# Antibody Fv variants against a Mucilaginibacter ABM domain-containing protein

The surface covered by the antibody Fv combined a helix, several strands and their adjoining loops on the target, an ABM domain-containing protein from Mucilaginibacter. It presented aromatic and aliphatic side chains interspersed with charged ones.

Target sequence: MTLYEFEALNLNEKADAVWRGAFLADREEDGRRIQLYSLPGCYVEVFYDTEANKIVEFRAFSNTQRLAPYLAQINFI

Starting Fv: VH: QVQLQESGPGLVKPSQTLSLTCSFSGFSLSTGDQAVGWIRQPSGKGLEWLAHISYPDRTYYNPSLKSRLTISKDTSKNQVSLKITSVTAADTAVYFCAHNRVVFRFFDYWGQGTLVTVSS VL: DIQMTQSTSSLSASVGDRVTITCRASQSIDGYLNWYQQKPGKAVKLLIYYTSRLQSGVPSRFSGSGSGTDYTLTISSLQQEDFATYFCQQSSGSSWTFGQGTKLEIK

Residues are numbered sequentially along each chain, and those labelled heavy or light belong to the binder. Initially, heavy CDR-H3 spanned target Trp19 in the helix and Tyr37, Tyr48 and Ile55 in the strands, while light CDR-L2 lay against the helix. All structures and binding changes were computational predictions, not measurements.

## 1. Heavy G32H

The mutation placed histidine at heavy Gly32 in CDR-H1, whose backbone hydrogen-bonded to target Gln35. With G32H on the binder, predicted binding went down against the starting design, which remained the current lead. The model could not place the variant reliably, but a side chain here may have crowded the backbone's approach to the strand.

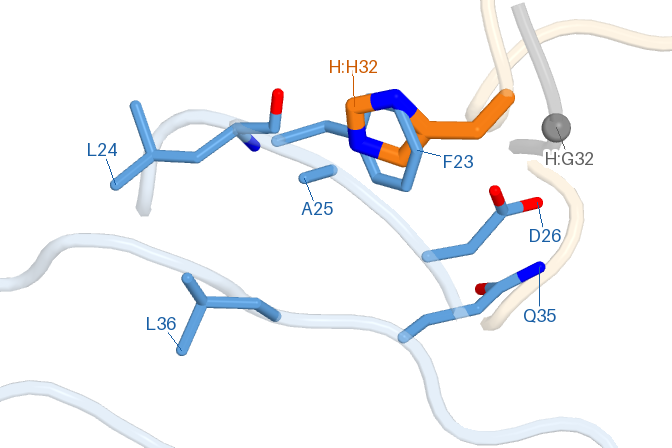
Heavy G32H overlaid on the earlier pose near target Phe23, Asp26 and Gln35, with the old residue gray, the new one orange and target residues blue. Throughout, dashed lines are the polar contacts of just the one model drawn; a bond that most other predictions lack is treated as absent in the text.

## 2. Heavy G32K/F106Y

This design again replaced heavy Gly32, the partner of target Gln35, and added a hydroxyl to heavy Phe106, which rested on target Trp19. The pair was a predicted regression from the current lead and was dropped. No dependable pose emerged. A need for glycine would fit both designs at heavy position 32, although the tyrosine could also have contributed.

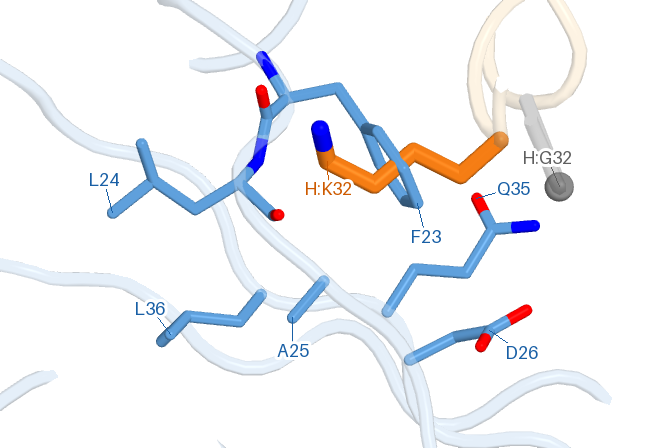
Heavy G32K overlaid on the earlier pose near target Phe23, Asp26 and Gln35.

## 3. Heavy R105T

Threonine replaced heavy Arg105 in CDR-H3, which hydrogen-bonded to the backbone of target Asn53. The computed binding call was a gain, and this design became the current lead. The threonine only grazed Asn53, and a salt bridge from light Arg53 to target Glu13 disappeared. These contacts did not explain the gain; a shorter, branched side chain may have suited the loop's shape.

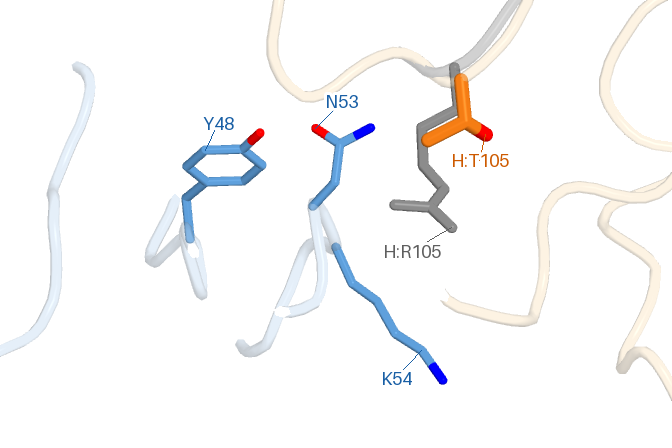
Heavy R105T beside target Tyr48, Asn53 and Lys54.

## 4. Light S92Y

Light Ser92 in CDR-L3, in marginal contact with target Lys54, was changed to tyrosine. In its presence, modelled binding appeared unaffected, so serine stayed. The tyrosine lay against Lys54 and hydrogen-bonded to it. The backbone of light Tyr50 also gained a bond to target Asn12, while light Ser94 lost contact with target Ala52, changes that may have offset one another.

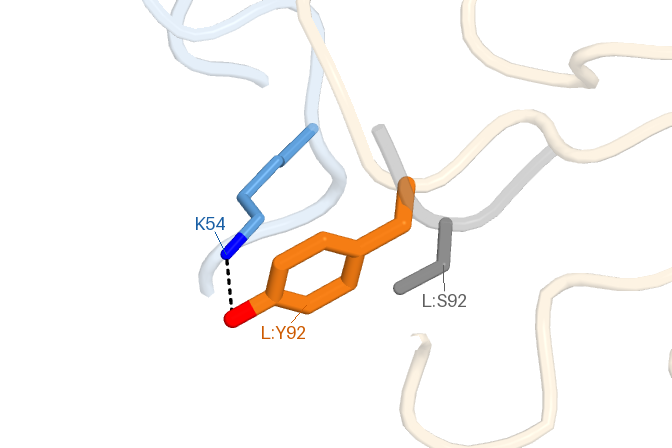
Light S92Y beside target Lys54.

## 5. Heavy F106M

Heavy Phe106 in CDR-H3, which leaned on target Trp19, became methionine. Predicted binding fell relative to the current lead, and phenylalanine was retained. The new contacts were too uncertain to describe. A flexible chain probably matched the flat indole less well than a phenyl ring did, and the earlier tyrosine design gave no assurance that other rings would serve.

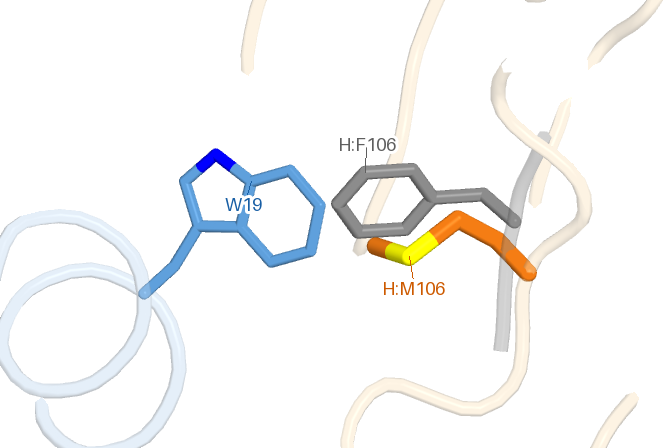
Heavy F106M beside target Trp19.

## 6. Light Y49L/R53N

Light Tyr49, a framework residue, hydrogen-bonded to target Asp16 and Arg20 and touched Trp19, while light Arg53 in CDR-L2 now formed a salt bridge with target Asp16. Changing them to leucine and asparagine was a predicted improvement on the current lead, and both mutations were carried forward.

The leucine kept contact with target Trp19 and the asparagine with Asp16. The old polar bonds were gone, but the backbone of light Leu54 gained a hydrogen bond to target Arg20. Smaller side chains may have let the loop settle against the helix, though neither mutation was tested alone.

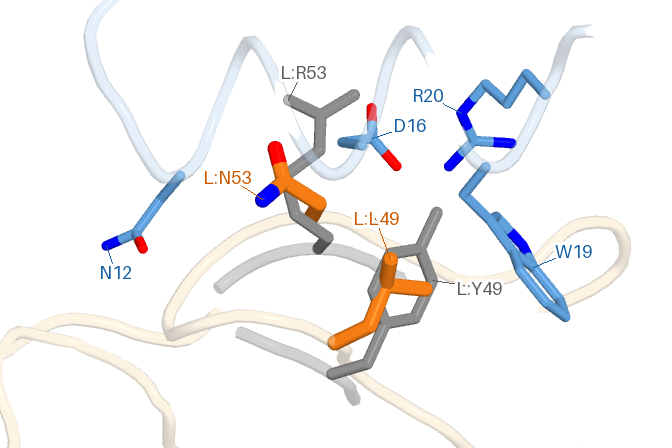
Light Y49L/R53N beside target Asn12, Asp16, Trp19 and Arg20.

## 7. Heavy F104V

Valine replaced heavy Phe104 in CDR-H3, which sat among target Val18, Trp19 and Tyr37. The computed call was a large loss of binding, and the mutation was discarded. No reliable pose was obtained. Valine was probably too short to fill the hydrophobic space between helix and strand.

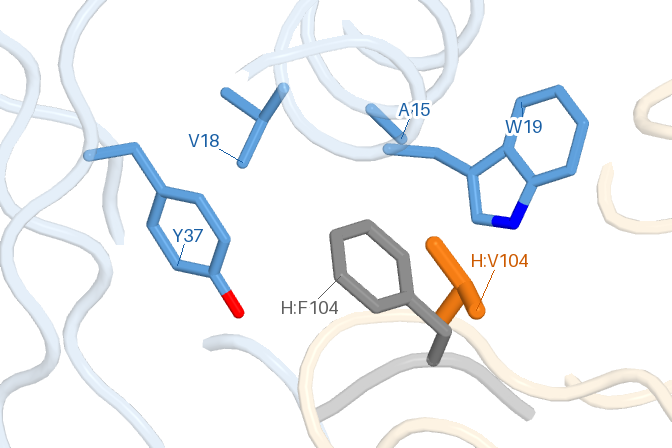
Heavy F104V among target Ala15, Val18, Trp19 and Tyr37.

## 8. Heavy V103P

The adjacent heavy Val103, which contacted target Gln35, Val46 and Tyr48, became proline. In the presence of V103P, predicted binding appeared enhanced, making this design the current lead.

The proline nestled against target Tyr48 and Ile55. Target Gln35 exchanged its hydrogen bond with the backbone of heavy Gly32 for one with that of heavy Val102, and heavy Asp33 gained a bond to target Tyr37. Proline restricts backbone rotation and may have held the loop in a better-fitting shape.

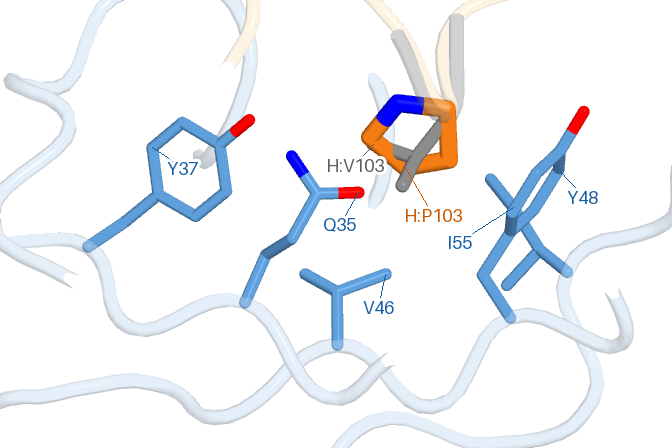
Heavy V103P among target Gln35, Tyr37, Val46, Tyr48 and Ile55.

## 9. Heavy D108K

This mutation reversed the charge of heavy Asp108 in CDR-H3, which bordered target Trp19. With lysine on the binder, modelled binding dropped far below the current lead, so aspartate stayed. The lysine still touched Trp19, but light Leu49 lost contact with target Asp16 and Trp19, and light Leu54 lost its bond to target Arg20. The longer, positive side chain may have displaced the light chain from the helix.

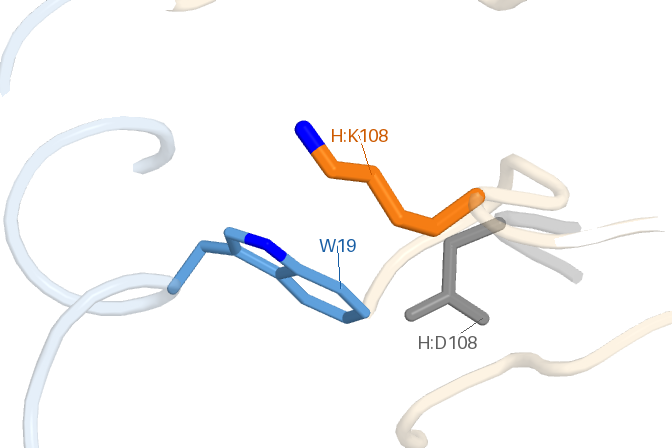
Heavy D108K beside target Trp19.

## 10. Heavy D33I/light T51N

Isoleucine replaced heavy Asp33 in CDR-H1, which touched target Phe23 and hydrogen-bonded to Tyr37, and asparagine replaced light Thr51 in CDR-L2, which brushed target Asn12. The design was a large predicted regression and was not kept. Its placement was uncertain. Loss of the Tyr37 bond was a plausible cause, but the two mutations could not be separated.

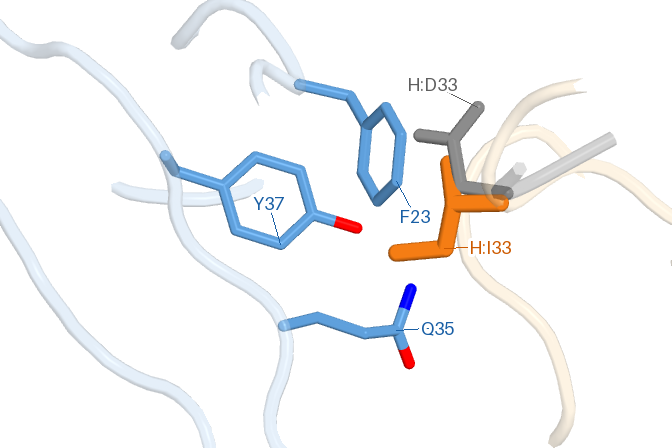
Heavy D33I overlaid on the earlier pose near target Phe23, Gln35 and Tyr37.

## 11. Heavy P56M

Heavy Pro56 in CDR-H2, which scarcely reached target Arg33, became methionine. The predicted binding call was a gain, and the design took over as the current lead.

The methionine packed against target Arg33, and heavy Arg58 no longer sat close to that like charge. Heavy Tyr55 gained a hydrogen bond to target Asp26, and heavy Asp33 added packing against target Tyr37. Fuller coverage of the strands and reduced repulsion may both have helped.

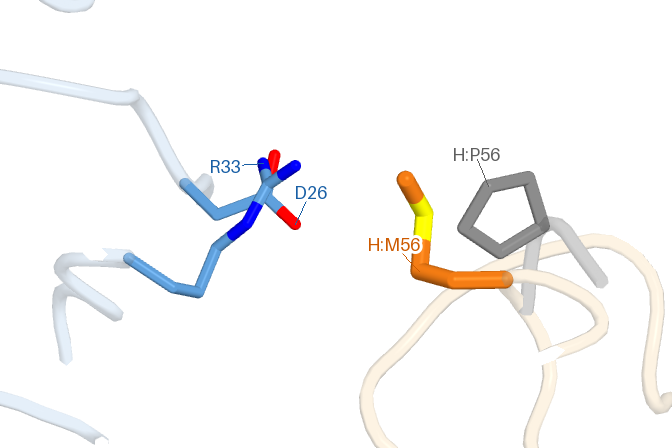
Heavy P56M beside target Asp26 and Arg33.

## 12. Heavy P103G

Glycine replaced heavy Pro103, which rested on target Tyr48 and Ile55. With glycine present, computed binding appeared diminished, and proline was retained. Little contact with either residue remained, and heavy Val102 lost a backbone bond to target Tyr37 while gaining packing against Gln35. Together with the valine result, this suggested that the position benefited from both nonpolar bulk and rigidity.

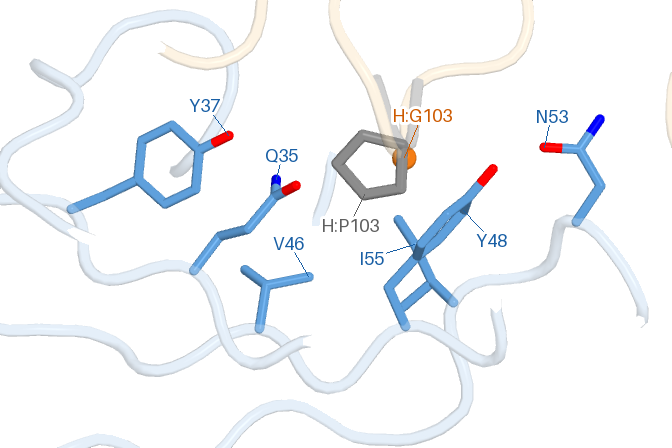
Heavy P103G near target Gln35, Tyr37, Tyr48 and Ile55.

## 13. Heavy R101F

Heavy Arg101 in CDR-H3 lay against target Trp19 and hydrogen-bonded to the backbones of Trp19 and Gly21. With phenylalanine in its place, predicted binding went down, leaving the current lead unchanged.

The ring kept the Trp19 contact but could not donate hydrogen bonds. Heavy Asp108 and light Gln55 lost their interactions with target Trp19, as did light Leu49 with target Asp16. New contacts elsewhere, to target Ala15, Phe23 and Thr50, apparently failed to compensate for the lost anchoring at the helix end.

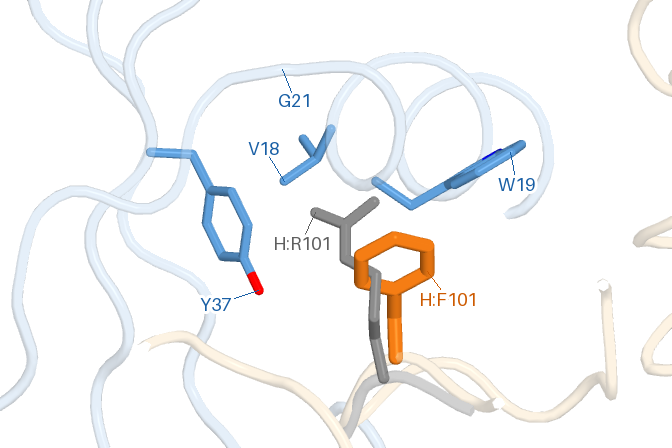
Heavy R101F near target Val18, Trp19, Gly21 and Tyr37.

## 14. Light Y50T

Threonine replaced light Tyr50 in CDR-L2, which covered target Asn12 and Ala15. The mutation was a modelled regression from the current lead and was dropped. The threonine reached only Asn12, and heavy Val102 lost its backbone bond to target Tyr37. The ring's reach along the helix probably mattered.

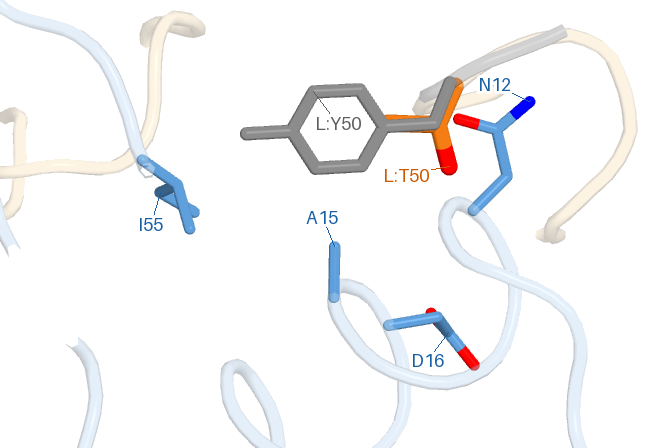
Light Y50T near target Asn12, Ala15, Asp16 and Ile55.

## 15. Light G31T/Y32D

In CDR-L1, light Gly31 and Tyr32 made glancing contact with target Asn12 and Ile55, respectively, and became threonine and aspartate. The computed binding call was no appreciable change, and the current lead stood. The threonine and the backbone of light Tyr50 gained hydrogen bonds to target Asn12, while the aspartate found no consistent partner. Such peripheral bonds may have added little because water competes for them.

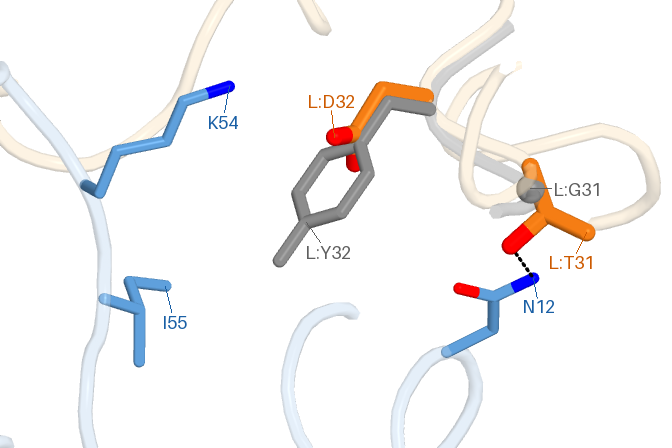
Light G31T/Y32D near target Asn12, Lys54 and Ile55.

## Final design and target preferences

Design 11 was the best overall, carrying heavy P56M/V103P/R105T and light Y49L/R53N. Its predicted binding was far better than that of the start, and its interface was modelled with confidence.

Final Fv: VH: QVQLQESGPGLVKPSQTLSLTCSFSGFSLSTGDQAVGWIRQPSGKGLEWLAHISYMDRTYYNPSLKSRLTISKDTSKNQVSLKITSVTAADTAVYFCAHNRVPFTFFDYWGQGTLVTVSS VL: DIQMTQSTSSLSASVGDRVTITCRASQSIDGYLNWYQQKPGKAVKLLILYTSNLQSGVPSRFSGSGSGTDYTLTISSLQQEDFATYFCQQSSGSSWTFGQGTKLEIK

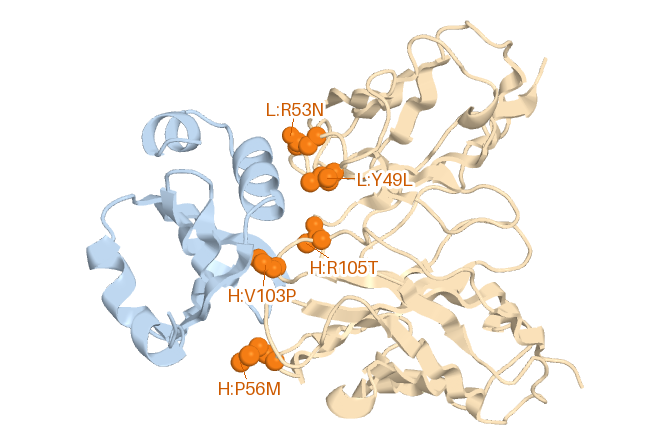
The final complex, with the target pale blue, the binder pale orange and side chains that differ from the start as orange spheres.

The predictions favored a binder that surrounded target Trp19, with phenylalanines at heavy positions 104 and 106, a hydrogen-bonding arginine at heavy 101 and aspartate at heavy 108. Along the helix, they favored the ring of light Tyr50 and the smaller pairing of light Leu49 and Asn53. Over the strands, they preferred rigid proline at heavy 103, compact threonine at heavy 105 and methionine at heavy 56 against target Arg33. Glycine at heavy 32 and, less certainly, aspartate at heavy 33 appeared worth preserving.

Extra hydrogen bonds from light CDR-L1 and CDR-L3 brought no clear predicted benefit. The changes most clearly to avoid, on these predictions, were shrinking heavy Phe104, placing lysine at heavy 108 and combining heavy D33I with light T51N.